User: The target is a VOC family protein from Alphaproteobacteria.

Target sequence: MTPALVPELSVTDWRATQSVLHTLGFTTKYERPDEGFAYLTREGADLMIDQIGTGRDFDSNLTPPLGRGLNLQIRVTDAQSLYAAAQSANLPIPLPLEDKWYRTPAGQEGNRQFIAALPDGYLLRFYQDLGTKP

Starting nanobody, numbered sequentially along the chain: QVQLVESGGGLVQAGGTLKLSCAASGSFSNILIMAWYRQAPGKQRELVASITLSDITNYADSVKGRFTISKDNAENTLYLRMNSLKPEDTAVYYCKAIVVRGLRYYYYWGQGTQVTVSS

This is the structural model for those sequences.
């Protein structure tokens, strides 16, 4: 079943970005190489990438860093394992792995999270729900 | 804080070659992109070439096939090899680093190095 929201990211090198996303545990659901396009999925989170100049051209003046003002929050079941993979791949990690607890009406909720950057600058915030505590 | 120092500029005849260097120093992490920009007299500063941490390169159309960007991660140095130079390449060349921390992009610039191409 396709998620209700699927981001589509214009990228400068779709094969390089696809490879980075594979390292981050995404799998390619389908691709259209002649358009420089891939559809990727991970644990129910879907996204698309397309090559600037050969895919869906939204704006010909796209200059990295791309995705300024946006970060994508992506829920994962094991943030620590994914963080180790990102480190092993030498990806930029603007926010190292941390556990963040915040107050709610029912007590506290926790996230184990980190941020990795895609080659063009798109920010992916991966988080694992740690549940609640009083 | 990141400091960037360019070198290798100078006067060269049309058709010639120069290699620019940009030494990066200071404390920095998560460099996303390094780039060369240039500014000719009376013009806006423009992108010449960029390179990501993963070695994805991008070039302005006016320099494709003539210029090559590269980096040496061990020496924290960015290079621009400029071949087949033309008078219109005359400009001050600036090194730029883009660092990402948290949700913020930080931009660092060098002081520039002059390249003059005589006809």
């Amino acid at each position: 079943m396709t998620p209700a929201l699927v981001p589509e990211l214009s990228v400068t090198d779709w094969r390089a970005t696809q490879s980075v996303l594979h390292t981050l545990g995404f799998t390619t659901k389908y691709e259209r190489p002649d358009e420089g396009f891939a559809y990727l999925t991970r644990e129910g989170a879907d996204l698309m990438i397309d090559q600037i100049g050969t895919g869906r051209d939204f704006d010909s003046n796209l200059t990295p860093p791309l995705g300024r003002g946006l970060n994508l929050q992506i829920r994962v079941t094991d943030a620590q394992s994914l963080y180790a993979a990102a480190q092993s791949a030498n990806l930029p990690i603007p926010l190292p792995l941390e556990d963040k607890w915040y107050r709610t009406p029912a007590g506290q909720e926790g996230n184990r999270q980190f941020i990795a950057a895609l080659p063009d600058g798109y920010l992916l915030r991966f988080y694992q729900d740690l549940g609640t505590k009083p | 804080q990141v400091q960037l120092v360019e070198s290798g500029g100078g006067l060269v005849q049309a058709g010639g070659t120069l290699k620019l260097s940009c030494a990066a120093s200071g404390s920095f992490s998560n460099i996303l992109i390094m780039a060369w920009y240039r500014q000719a007299p009376g013009k806006q500063r423009e992108l010449v070439a960029s390179i990501t941490l993963s070695d994805i390169t991008n070039y302005a159309d006016s320099v494709k096939g003539r210029f090559t960007i590269s980096k040496d991660n061990a020496e924290n140095t960015l290079y621009l090899r400029m071949n087949s130079l033309k008078p219109e390449d005359t400009a001050v060349y600036y090194c730029k680093a883009i660092v990402v921390r948290g949700l913020r992009y930080y931009y660092y610039w060098g002081q520039g190095t002059q390249v003059t191409v005589s006809s």

Reply: All structures and binding outcomes here are computational predictions, and none has been measured.

User: What does I98->R in the nanobody's CDR3 do?

Reply: It is predicted to impair binding severely. I98 rests against P65 in a target loop, whereas with arginine the model cannot place the nanobody reliably. A long, charged side chain probably suits that nonpolar ring poorly. The starting design remains the current lead.

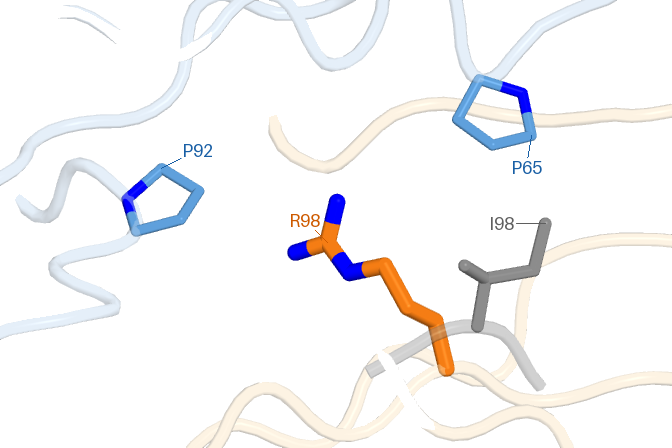
I98->R overlaid on the earlier design's pose near target P65 and P92, with the old side chain gray, the new one orange and target residues blue. Dashes in these pictures mark polar contacts in a single prediction; the description keeps to bonds found in a majority of the models.

User: What about N58->R in CDR2?

Reply: This variant is more likely to bind, by the model, and becomes the current lead. N58 has no consistent contact, while arginine reaches target T12, although the nanobody's V100 loses touch with target L123. The extra reach may help, but one added contact is a tentative explanation.

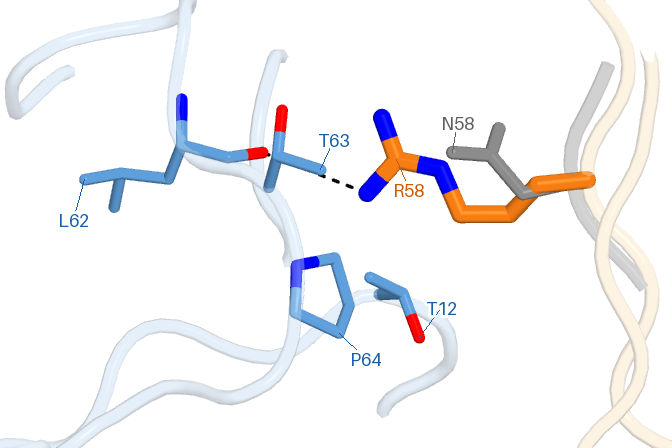
N58->R beside target T12, L62, T63 and P64.

User: And G102->W in CDR3?

Reply: It scores above the current lead and is carried forward. The backbone hydrogen bond to target P94 persists, and the tryptophan adds contact with target L95. Covering that leucine with a broad ring, where glycine has no side chain, may account for the gain.

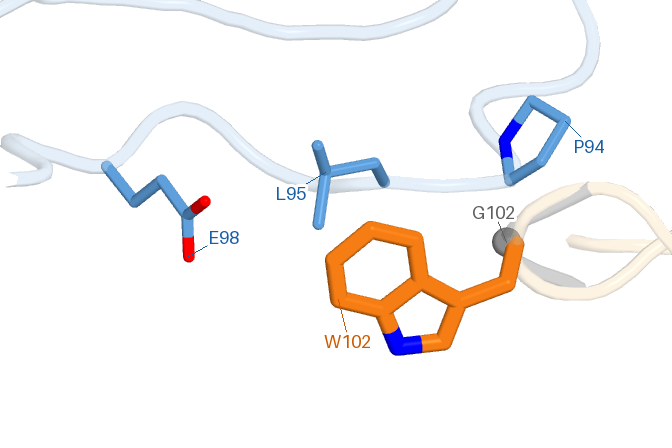
G102->W with target P94, L95 and E98.

User: What happens with L53->Y/S54->M/R101->K?

Reply: Together they are predicted to improve binding, and all three enter the current lead. In CDR2, L53 touches target N90 and P92, with a backbone hydrogen bond to N90. Tyrosine gives up N90, nestles among target L91, P92, A117, L118 and P119, and hydrogen-bonds to the backbone of A117.

S54 only grazes target A89 and N90, whereas methionine lies against V20, in a target helix, and P119. In CDR3, either residue at 101 just brushes target P94. Fuller coverage of a nonpolar patch is a plausible reason for the gain, but no single mutation can take the credit.

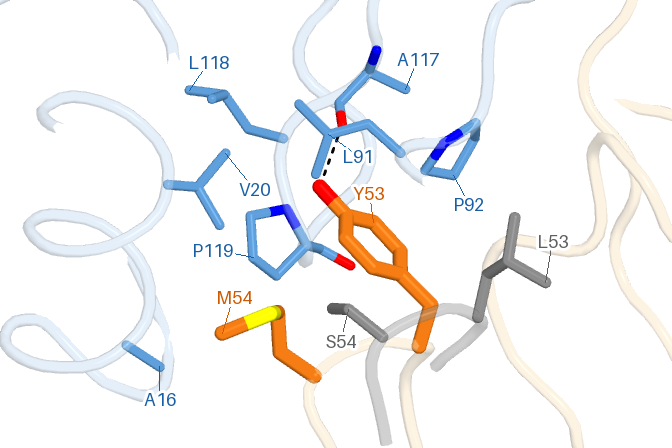
L53->Y/S54->M among target A16, V20, L91, P92, A117, L118 and P119.

User: How does R58->P/K101->R/W102->N fare?

Reply: It scores below the current lead, which stays. Proline rests on target T12, which R58 only skims in the current lead, and position 101 still brushes target P94. Asparagine at 102 keeps the backbone bond to P94 but loses tryptophan's contacts with target L95 and I115. The nanobody's Y53 also parts from target L91. Lost nonpolar contact or a backbone constrained by proline could contribute, and this variant cannot separate them.

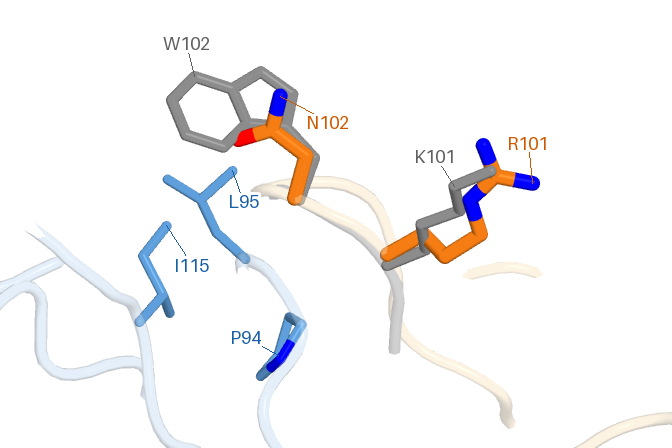
W102->N/K101->R near target P94, L95 and I115.

User: What does V100->M in CDR3 do?

Reply: By the model, it makes the nanobody much less likely to bind, so valine stays. Both side chains touch target P94 and L123, but with methionine the nanobody's Y105 no longer rests against target G121. The longer chain may crowd a snug site and disturb the neighboring part of CDR3.

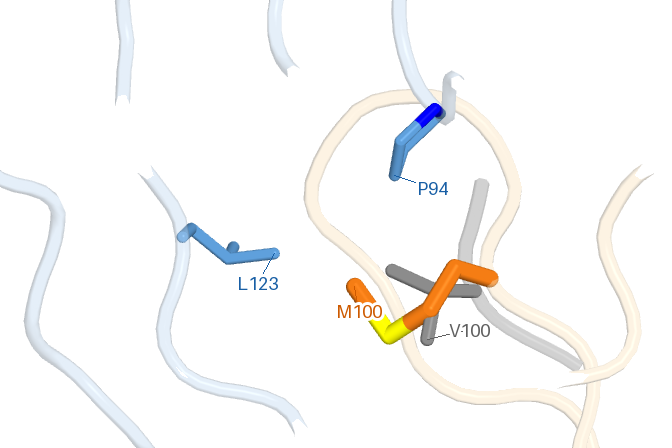
V100->M beside target P94 and L123.

User: And S29->M in CDR1?

Reply: Predicted binding is essentially unchanged, and serine is retained. It lightly touches target L91, P92 and I93, while methionine only grazes P92. The larger side chain apparently finds little to hold.

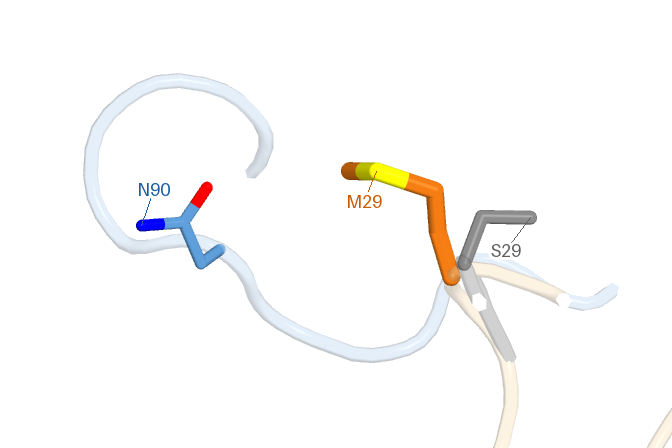
S29->M near target N90.

User: What about L103->T in CDR3?

Reply: The variant scores far below the current lead and is dropped. Leucine lies against target N71, while threonine touches target L123 instead, and the nanobody's Y53 loses target L91. The shorter, more polar side chain may fail to fill leucine's space, letting the interface shift.

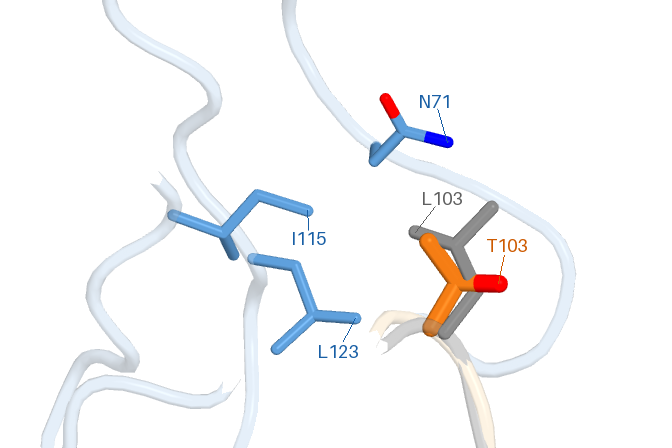
L103->T with target N71, I115 and L123.

User: How does K101->Y turn out?

Reply: The model predicts sharply impaired binding and finds no dependable arrangement for the complex, so lysine stays. K101 makes only glancing contact with target P94, which does not explain such a loss. Arginine and lysine both appear in well-placed designs, so flexibility or positive charge may matter here.

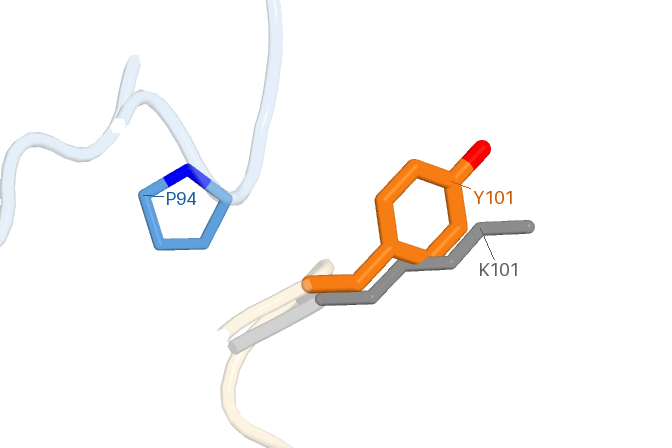
K101->Y overlaid on the earlier design's pose near target P94.

User: And V100->T?

Reply: This variant is far less likely to bind, by the model, and is set aside. Valine sits against target P94 and L123, but threonine leaves the nanobody's placement uncertain. The two are similar in shape, so putting a hydroxyl in a nonpolar site is the likely cost. Taken with the methionine result, this suggests that the site needs both compactness and hydrophobicity.

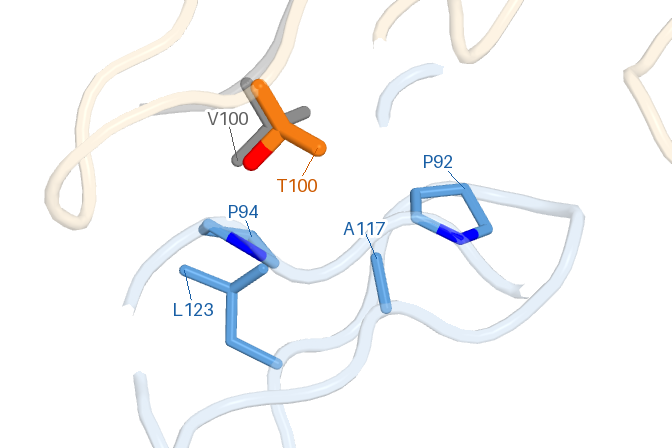
V100->T overlaid on the earlier design's pose among target P92, P94, A117 and L123.

User: What does R58->Y do?

Reply: It scores about level with the current lead, which keeps arginine. R58 skims target T12, L62, T63 and P64, while tyrosine makes no lasting contact. Those light touches seem to contribute little, which weakens reach as an explanation for the earlier gain over asparagine.

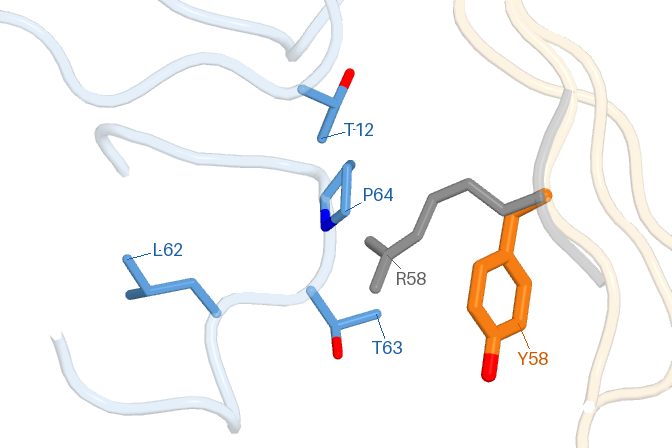
R58->Y near target T12, L62, T63 and P64.

User: And R58->I?

Reply: Binding is predicted to stay much the same, so arginine remains. Isoleucine settles against target T12 and P64 more firmly than arginine does, without a clear benefit. Charged, aromatic and aliphatic side chains all seem acceptable here.

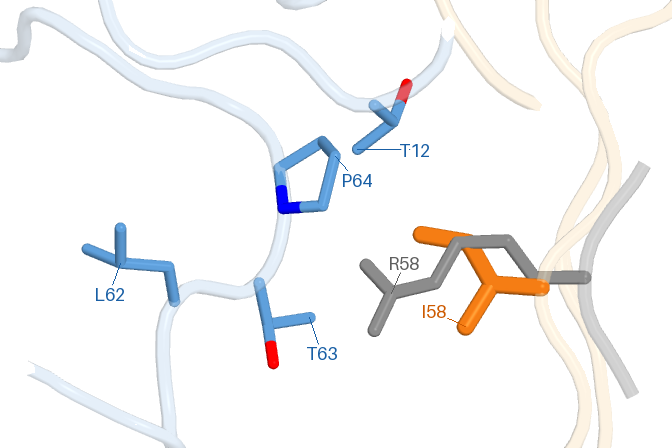
R58->I beside target T12, L62, T63 and P64.

User: What happens with S29->Y?

Reply: The model finds it about as likely to bind as the current lead, and it is not adopted. Serine's faint contacts with target L91, P92 and I93 disappear, and tyrosine forms no stable replacement, although the nanobody's N30 gains contact with P92. Position 29 appears to lie at the edge of the interface.

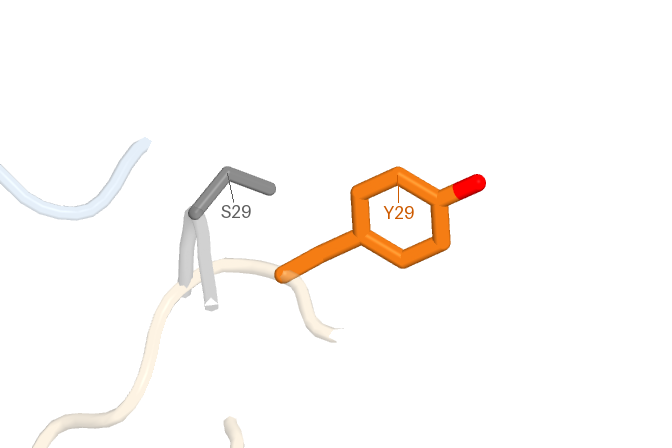
S29->Y, with no target residue close enough to be drawn.

User: What about W102->G?

Reply: It scores roughly even with the current lead, so tryptophan stays. Glycine loses the contacts with target L95 and I115 but preserves the backbone bond to P94. The advantage seen earlier for tryptophan does not recur, perhaps because the mutations at 53, 54 and 101 make it less necessary. Losing those ring contacts therefore seems insufficient to explain the decline in the variant carrying N102.

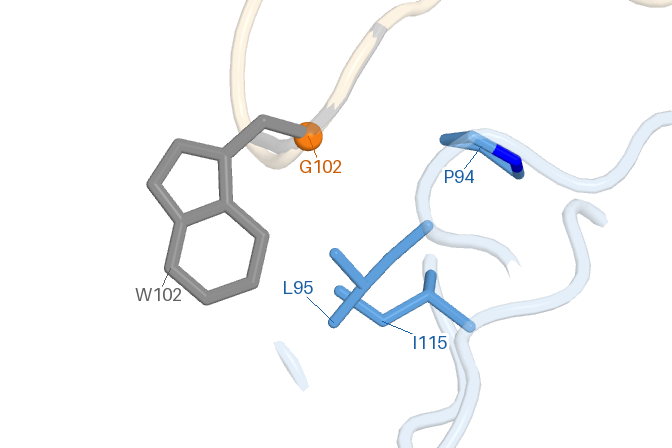
W102->G with target P94, L95 and I115.

User: And S29->N/Y53->F/I56->V?

Reply: Predicted binding hardly changes, and the current lead stands. Asparagine grazes the same target residues as serine. Phenylalanine keeps target P92, L118 and P119 but loses L91 and A117, including the hydrogen bond. In CDR2, valine at 56 retains target D13 while giving up isoleucine's contacts with A16 and P119. The tyrosine hydroxyl and the larger isoleucine seem dispensable, although effects within the trio could offset each other.

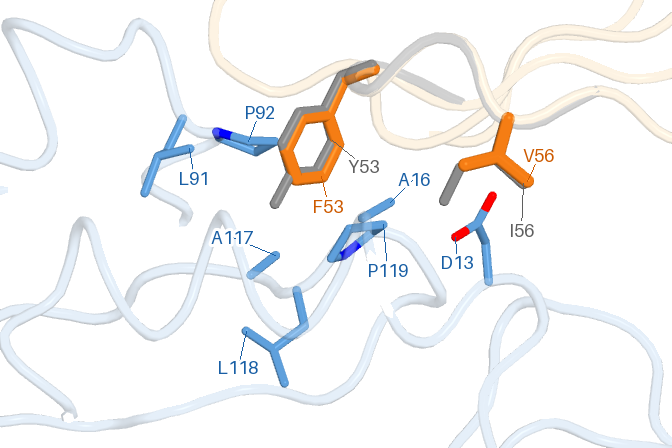
Y53->F/I56->V among target D13, A16, L91, P92, A117, L118 and P119.

User: Which design is best overall, and what does this target want from a binder?

Reply: The best carries L53->Y/S54->M/N58->R/R101->K/G102->W. It scores far above the starting nanobody, and its interface is predicted with confidence.

Final sequence: QVQLVESGGGLVQAGGTLKLSCAASGSFSNILIMAWYRQAPGKQRELVASITYMDITRYADSVKGRFTISKDNAENTLYLRMNSLKPEDTAVYYCKAIVVKWLRYYYYWGQGTQVTVSS

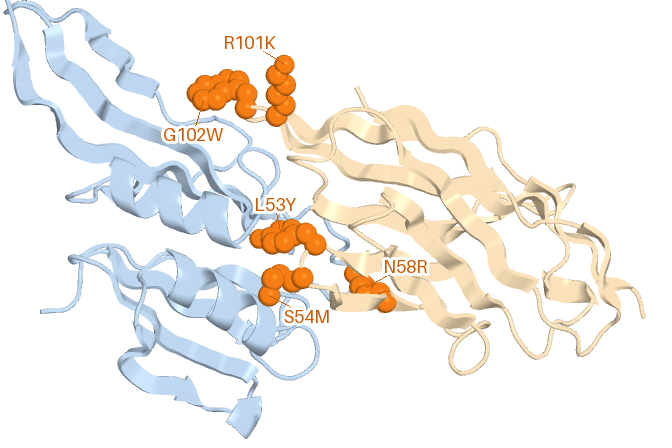
The whole final complex, with the target pale blue, the nanobody pale orange and the side chains that differ from the start as orange spheres.

The predictions favor closely fitted nonpolar side chains in CDR3: I98 against target P65, V100 against target P94 and L123, and L103 by target N71. The nanobody's Y105 and Y107 also rest on P65. Hydrogen bonds run to the target backbone from N30 to I93, from the backbone of 102 to P94, and from Y105 to G121, though no variant tests them directly.

In CDR2, the model favors an aromatic residue at 53 together with methionine at 54, covering the target's patch around V20, P92, L118 and P119. That gain comes as a set with K101. Tryptophan at 102 helps in one background and is optional in another. Position 29 tolerates varied side chains, and 58 accepts arginine, tyrosine or isoleucine.

For predicted binding, avoid arginine at 98, a longer or polar side chain at 100, tyrosine at 101 and threonine at 103, and treat the combination of P58, R101 and N102 with caution.